# A nanobody against the helices and strands of a BrnT family toxin

The surface that the nanobody covered on this BrnT family toxin combined a helix bearing arginine and histidine with a set of strands, where hydrophobic side chains lay among polar and charged ones. All structures and binding changes described here were computed, not measured.

Target sequence: MHCVCNTLLLVHSEIYWTERSEEHIARHGVDPEEVEDVVFCRPHWFSDGRQGTTLCHGVTRAGRYLLVVLAESAVVPSAWYCATARDMTAAERRLFLKRTS

Starting nanobody (VHH) sequence: EVQLVESGGGLVQAGGSLRLSCAASGFTFSDHSMDWYRQAPGKQRVVVASISSSGYIYYSNSVKGRFTISRDNAKNTVYLQMNSLKPEDTAVYYCAAEDVYGGYRDFWHYWGQGTQVTVSS

Predicted complex (target, then binder):
């Protein structure tokens, strides 16, 4: 499946990765490519998190359902910072599928 | 109220073993990743092992092959089996649970009080 990329029109067109953020998601068995699939390719669903974070529920190309927690990058304007990423719970996946059907 | 209570720390000679436990309450344990961190005197708190809700396990290089993390969702408990202990493993060990809905700052972890592990040569 090919993702339709329209990064020139997006408010956030990239994720700014650090060694810390890559290491953190590796604890959940997630790599940066999977996070980018979820954030930049449909199906996905964005919602407000606490204290200025944005939650992104989505599916990787391999069919893996992830929750990604994003914040505004302090370093690169118009970039996300990936605070964490993990597999969705069963409840989160049920809601996601309902919302994106 | 979220509570994480560590136990099993103590004094042990190098080469020995300890098993840490962390009893959790106040949240849906099976939905959360559980971590063990440690903090040596004057050092930053660092992760040593993690076990995700989906069963993915991570170890830092300094403990890989010597430590084993496990969880028992029926008992809301995460364990750290520490074998072949070295003096450099001396630290306060903390249990932690990640609260992804709380954001990315320090408040997105719930922390236990810590348990002291001291490894004598």
């Amino acid at each position: 499946m090919h993702c339709v990329c329209n990064t020139l029109l997006l408010v956030h067109s990239e994720i700014y990765w650090t060694e810390r953020s890559e290491e953190h998601i590796a604890r959940h068995g997630v790599d940066p490519e999977e996070v980018e699939d979820v954030v930049f390719c449909r199906p996905h669903w964005f919602s407000d998190g606490r204290q200025g974070t944005t939650l992104c529920h989505g599916v990787t190309r391999a069919g893996r359902y992830l929750l990604v927690v994003l914040a505004e990058s302090a370093v690169v304007p118009s970039a996300w910072y990936c605070a964490t990423a993990r597999d969705m719970t069963a409840a989160e996946r049920r809601l996601f599928l309902k919302r994106t059907s | 109220e979220v509570q994480l209570v560590e136990s099993g720390g103590g004094l042990v000679q190098a080469g020995g073993s300890l098993r840490l436990s962390c009893a959790a309450s106040g949240f849906t344990f099976s939905d959360h990743s559980m971590d063990w961190y440690r903090q040596a005197p004057g050092k930053q708190r660092v992760v040593v092992a993690s076990i995700s809700s989906s069963g993915y396990i991570y170890y830092s290089n300094s403990v890989k092959g010597r430590f084993t993390i496990s969880r028992d969702n029926a008992k809301n408990t995460v364990y750290l089996q520490m074998n072949s202990l070295k003096p450099e493993d001396t630290a306060v060990y903390y249990c932690a649970a990640e609260d992804v809905y709380g954001g990315y700052r320090d408040f997105w972890h719930y922390w236990g009080q810590g348990t002291q592990v001291t490894v004598s040569s």

Residues were numbered sequentially along each chain, without an antibody numbering scheme. At the start, the binder's framework residues Y37 and V47 and CDR2 residues Y56 and Y58 surrounded R27 on the target helix. CDR1 touched target H28 and T89, while CDR3 reached from the helix across the strands. Each step compared a variant with the incumbent, the best design up to that point.

## CDR2 and CDR3 along the strands

In step 1, S54->Y in CDR2 was predicted to weaken binding. The serine had rested against target D87 and hydrogen-bonded to it, whereas the tyrosine could not be placed reliably. Both side chains carry a hydroxyl, but tyrosine holds it beyond a bulky ring, probably too far out for so close a partner. S54 stayed.

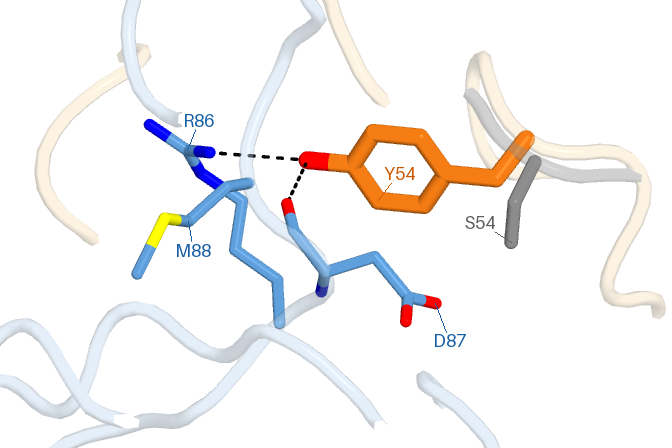
S54->Y is shown with the old side chain in gray, the new one in orange, and target R86, D87 and M88 in blue. The close-ups each come from a single predicted structure, whose polar contacts are dashed; the text follows the consensus of the predictions, so the two can differ.

Step 2 made the CDR3 substitution Y104->D, which outperformed the start in silico and gave a new incumbent. The tyrosine had lain against target T53 and A83. The aspartate only grazed target Q51, and binder S54 lost its hydrogen bond to target D87. These contacts did not explain the gain, although a negative charge may have suited a site so rich in arginine.

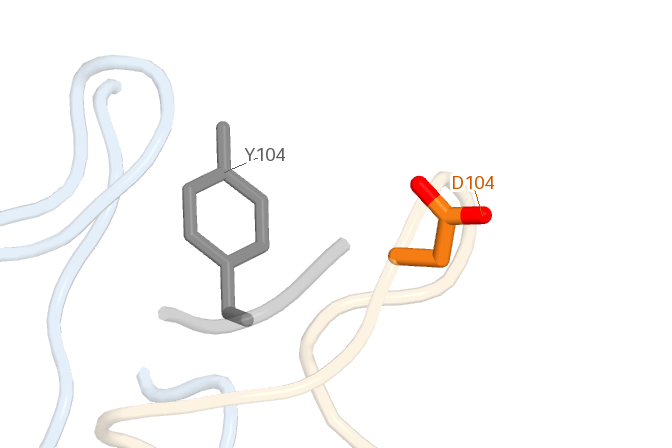
Y104->D is shown with the old binder laid onto the new pose and no target residue near enough to be drawn.

## CDR3 beside the helix

With E98->S in CDR3, step 3 was predicted to destabilize the complex greatly. In the incumbent, the glutamate formed a salt bridge with target R27 and a hydrogen bond with target H28. The serine had no dependable modelled position. Being short and neutral, it presumably could neither span the gap nor balance the arginine's charge.

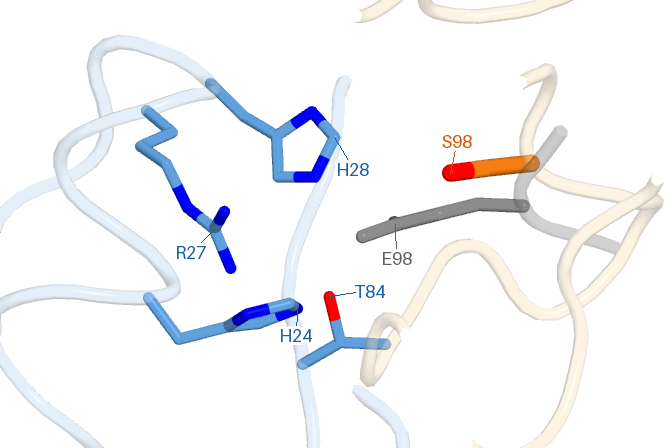
E98->S is shown with target H24, R27, H28 and T84.

Step 4 tried E98->D, and this variant underperformed by a wide margin in silico. Where the glutamate had engaged target R27 and H28, the placement of the aspartate was uncertain. Aspartate keeps the charge but is one methylene shorter, so the result suggested that reach mattered and that charge alone was insufficient. E98 was retained.

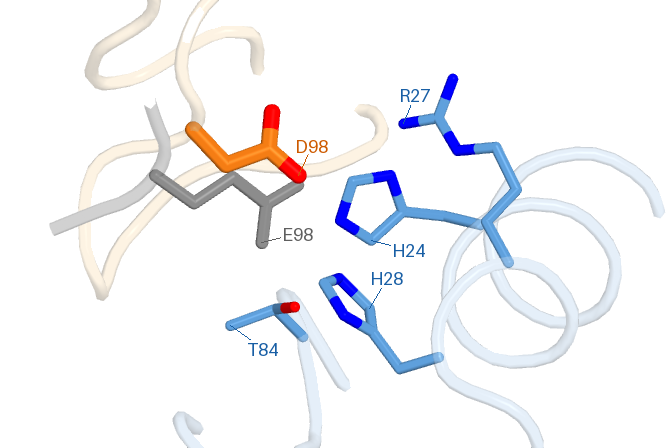
E98->D appears beside target H24, R27, H28 and T84.

## Around target R50 and R27

The CDR3 substitution G102->S, in step 5, was predicted to weaken binding and was dropped. Glycine and serine each made only glancing contact with target R50, and binder W108 gained packing against target T84, so the contacts offered no clear cause. One possibility was that the loop relied on backbone angles that glycine adopts more easily than other residues.

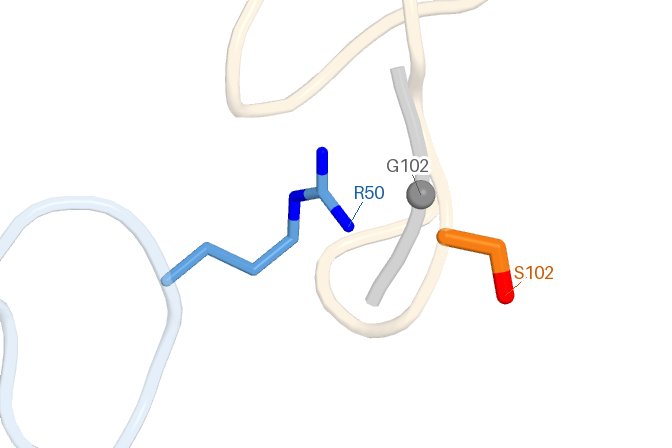
G102->S is shown next to target R50.

Step 6 introduced Y58->V in CDR2 and left predicted binding about the same. Valine lay against target R27 as tyrosine had, while binder E98 gained a hydrogen bond and packing with target T84. A smaller nonpolar side chain apparently served as well as the ring beside this arginine. With no advantage to the change, the incumbent kept Y58.

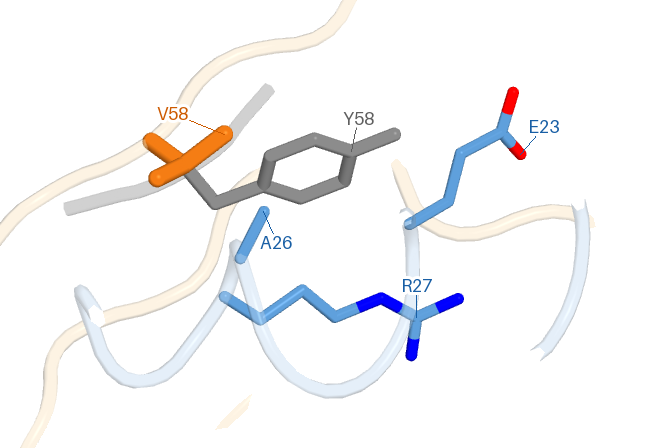
Y58->V is drawn with target E23, A26 and R27.

## The leucine patch and the helix rim

In step 7, Y101->W in CDR3 was predicted to weaken binding sharply. The tyrosine had packed against target L55 and E92 and hydrogen-bonded to target H57 and E92. No reliable pose emerged for the tryptophan. Its larger ring system lacks the hydroxyl and carries its hydrogen-bond donor elsewhere, which probably spoiled the fit. Y101 remained.

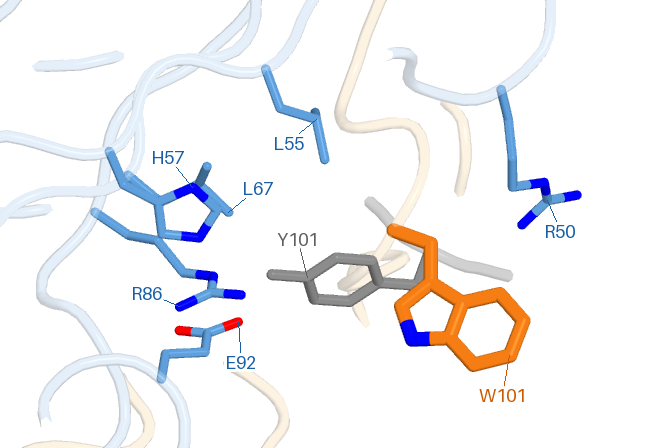
Y101->W is shown among target R50, L55, H57, L67, R86 and E92.

H109->Y, near the end of CDR3, was predicted to stabilize the complex in step 8. The histidine had made no consistent contact with the target. The tyrosine brushed target H24 and R27, and binder E98 gained a hydrogen bond to target T84. The longer side chain may have extended the rim of the interface or helped to seat the loop. The incumbent now carried D104 and Y109.

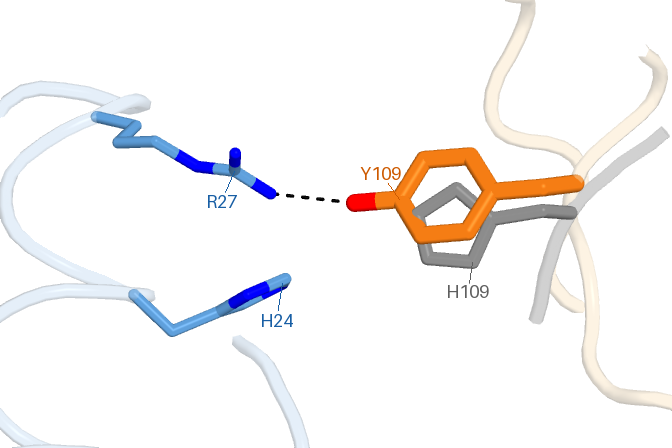
H109->Y appears with target H24 and R27.

Step 9 placed S33->Y in CDR1, and the variant underperformed in silico. The serine had only just reached target H28, whereas the tyrosine packed against target H28 and R86. However, binder Y37 lost its hydrogen bond to target R27, and binder Y56 lost its packing on the same arginine. The ring seemed to make its own contacts at its neighbors' expense, and it was not kept.

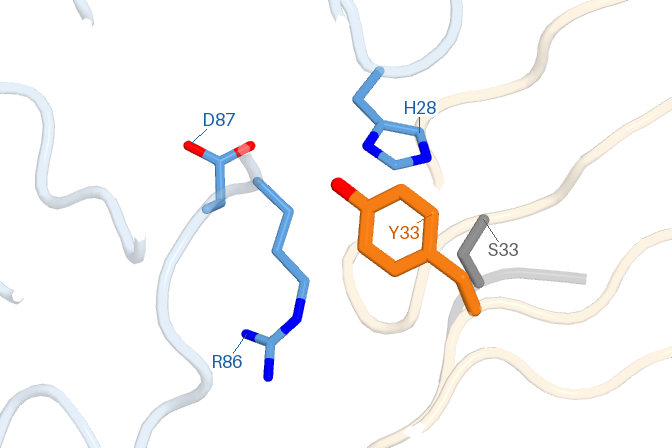
S33->Y is shown with target H28, R86 and D87.

For Y101->Q in step 10, the prediction was a much less stable complex. In this incumbent, the CDR3 tyrosine lay against target L55, L67 and E92 and hydrogen-bonded to E92. The glutamine could not be positioned with confidence. An amide can donate a hydrogen bond, but it was probably a poor replacement for a flat ring against the leucines.

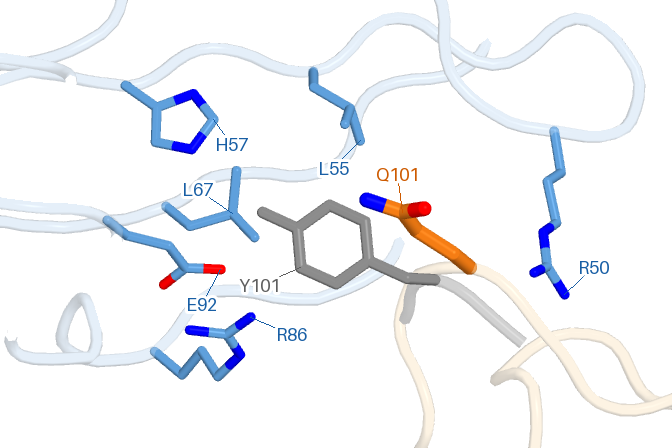
Y101->Q is drawn among target R50, L55, H57, L67, R86 and E92.

Step 11 repeated Y101->W, now alongside Y109, and the variant badly underperformed the incumbent in silico. The tyrosine's contacts with target L55, L67 and E92 gave way to a tryptophan of uncertain placement. Neither a larger aromatic nor a flexible polar side chain had served, which suggested that the site favored tyrosine's combination of ring and hydroxyl. Y101 was carried forward.

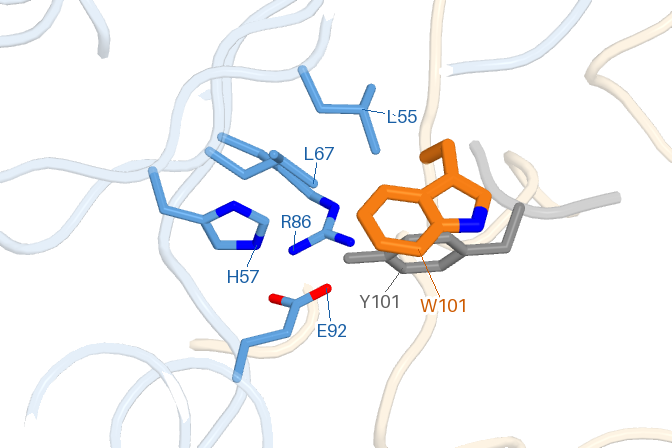
Y101->W is shown with the variant laid onto the earlier design's pose, near target L55, H57, L67, R86 and E92.

## CDR3 between target V69 and R86

In step 12, the CDR3 substitution V100->T was predicted to weaken binding greatly. The valine had packed against target V69, while the threonine instead lay against target R86 and hydrogen-bonded to it. Threonine has nearly the shape of valine, with a hydroxyl replacing a methyl. Its new bond may not have repaid the lost hydrophobic contact and the cost of shedding water. The incumbent was unchanged.

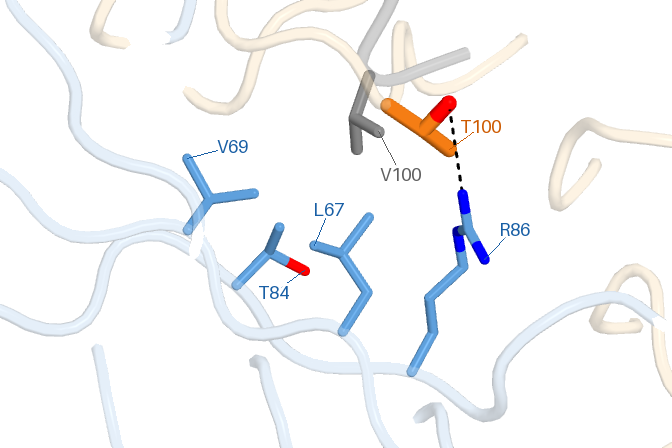
V100->T is shown with target L67, V69, T84 and R86.

In step 13, V100->Q was predicted to strengthen binding, and it joined D104 and Y109 in the incumbent. Packing on target V69 was replaced by a backbone hydrogen bond with target R86.

Elsewhere, binder D99 gained a salt bridge with target R50, binder D104 a backbone hydrogen bond with target R20, and binder S54 packing against target D87. In exchange, binder E98 lost its hydrogen bond to target T84, binder G102 its backbone hydrogen bond with target R50, and binder W108 its packing on target A83. Since threonine had also bonded to R86, the benefit more plausibly came from this wider resettling of CDR3.

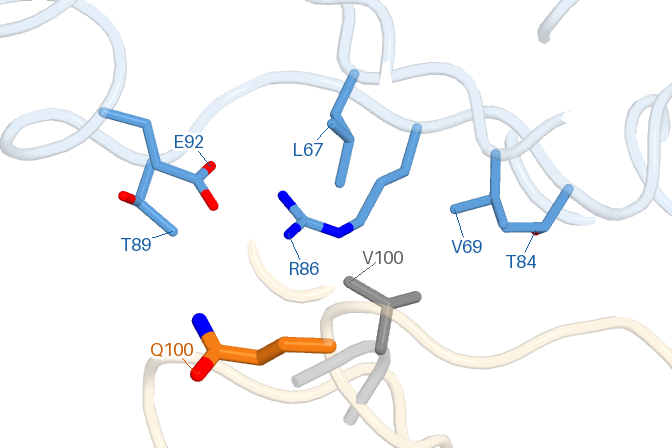
V100->Q appears among target L67, V69, T84, R86, T89 and E92.

## From target H28 across to the strands

Step 14 made Y56->T in CDR2, which was predicted to destabilize the complex severely. The tyrosine had covered target R27, H28 and G29, where the helix ran into a loop, but threonine reached only H28. Binder Y101 also lost packing on target E92, as did binder W108 on target R50. The broad ring probably helped to orient the whole binder, and it stayed.

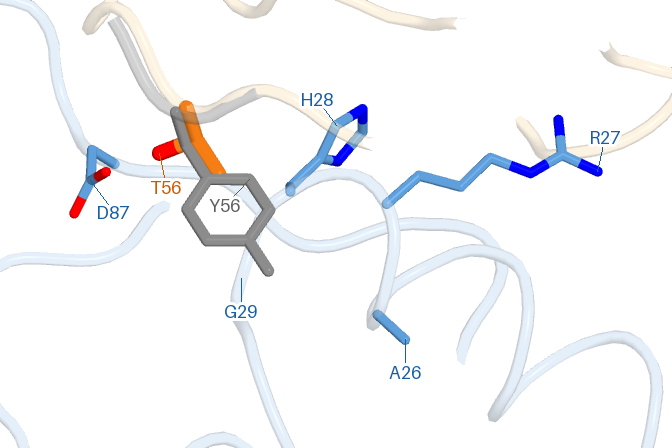
Y56->T is shown with target A26, R27, H28, G29 and D87.

The variant with S33->P in CDR1 underperformed in silico in step 15 and was set aside. Serine and proline both skimmed target H28, so the contacts left the result unexplained. Proline restricts the backbone and lacks an amide hydrogen, which may have disturbed the binder's local structure.

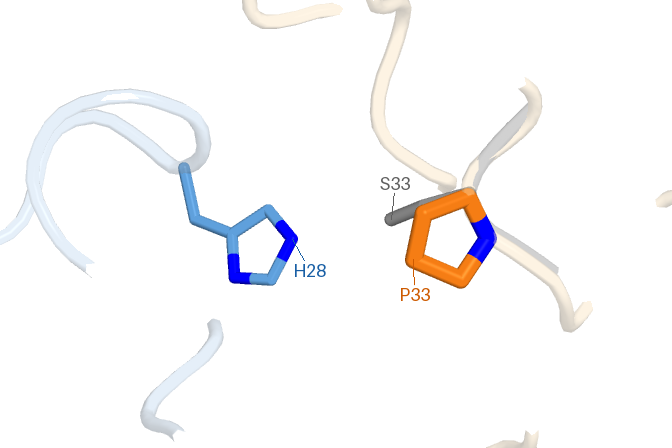
S33->P is drawn beside target H28.

Step 16 tested Q100->L in CDR3, and predicted binding weakened greatly. The glutamine had shared a backbone hydrogen bond with target R86, whereas the leucine had no trustworthy pose. Polarity alone could not account for this position, because polar threonine and nonpolar leucine both fared poorly. Shape probably mattered too, with glutamine's longer, more flexible chain fitting where branched leucine did not. Q100 was kept.

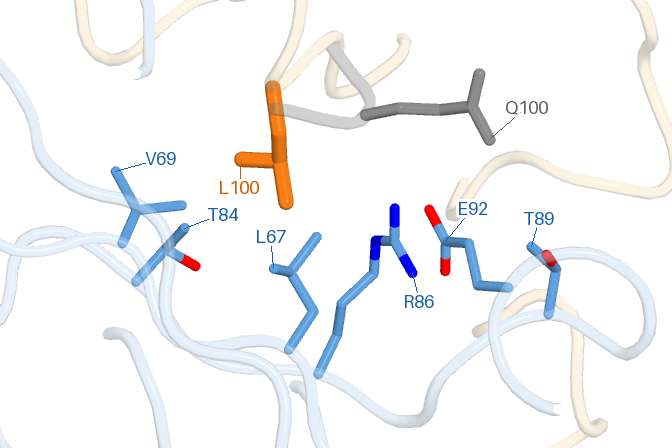
Q100->L is shown among target L67, V69, T84, R86, T89 and E92.

## The interface as a whole

The best design in the series was that of step 13, which combined Y104->D, H109->Y and V100->Q. It far outperformed the start in silico, although its interface was predicted with only moderate confidence.

Final nanobody sequence: EVQLVESGGGLVQAGGSLRLSCAASGFTFSDHSMDWYRQAPGKQRVVVASISSSGYIYYSNSVKGRFTISRDNAKNTVYLQMNSLKPEDTAVYYCAAEDQYGGDRDFWYYWGQGTQVTVSS

In this model, binder D104 formed a salt bridge with target R20, a hydrogen bond with target Y81 and a backbone-to-backbone hydrogen bond with target A83. Binder Y109 hydrogen-bonded to target R27. Both residues had made only faint contacts on arrival, so their roles seemed to depend on the rest of the loop. Binder R105 lay close to target R20, a possible source of repulsion that no step tested.

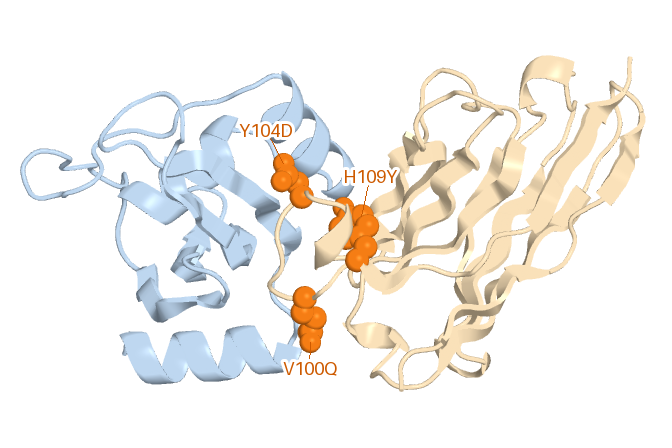
The whole final complex is shown with the target in pale blue, the binder in pale orange, and the side chains that differ from the start as orange spheres.

For this target, the predictions favored an interface carried by binder positions 56, 98, 100 and 101. They called for a broad ring at 56 over the end of the helix, and for the charge and reach of glutamate at 98 beside target H28. Glutamine was preferred at 100 near target R86, and tyrosine at 101 against the target's leucines and E92. Aspartate at 104 and tyrosine at 109 added to predicted binding, while position 58 accepted either tyrosine or valine.

The predictions disfavored shortening binder residue 56 or 98, placing threonine or leucine at 100, and placing tryptophan or glutamine at 101. They also favored leaving the binder's small S33, S54 and G102 as they were, avoiding tyrosine at either serine, proline at 33 and serine at 102.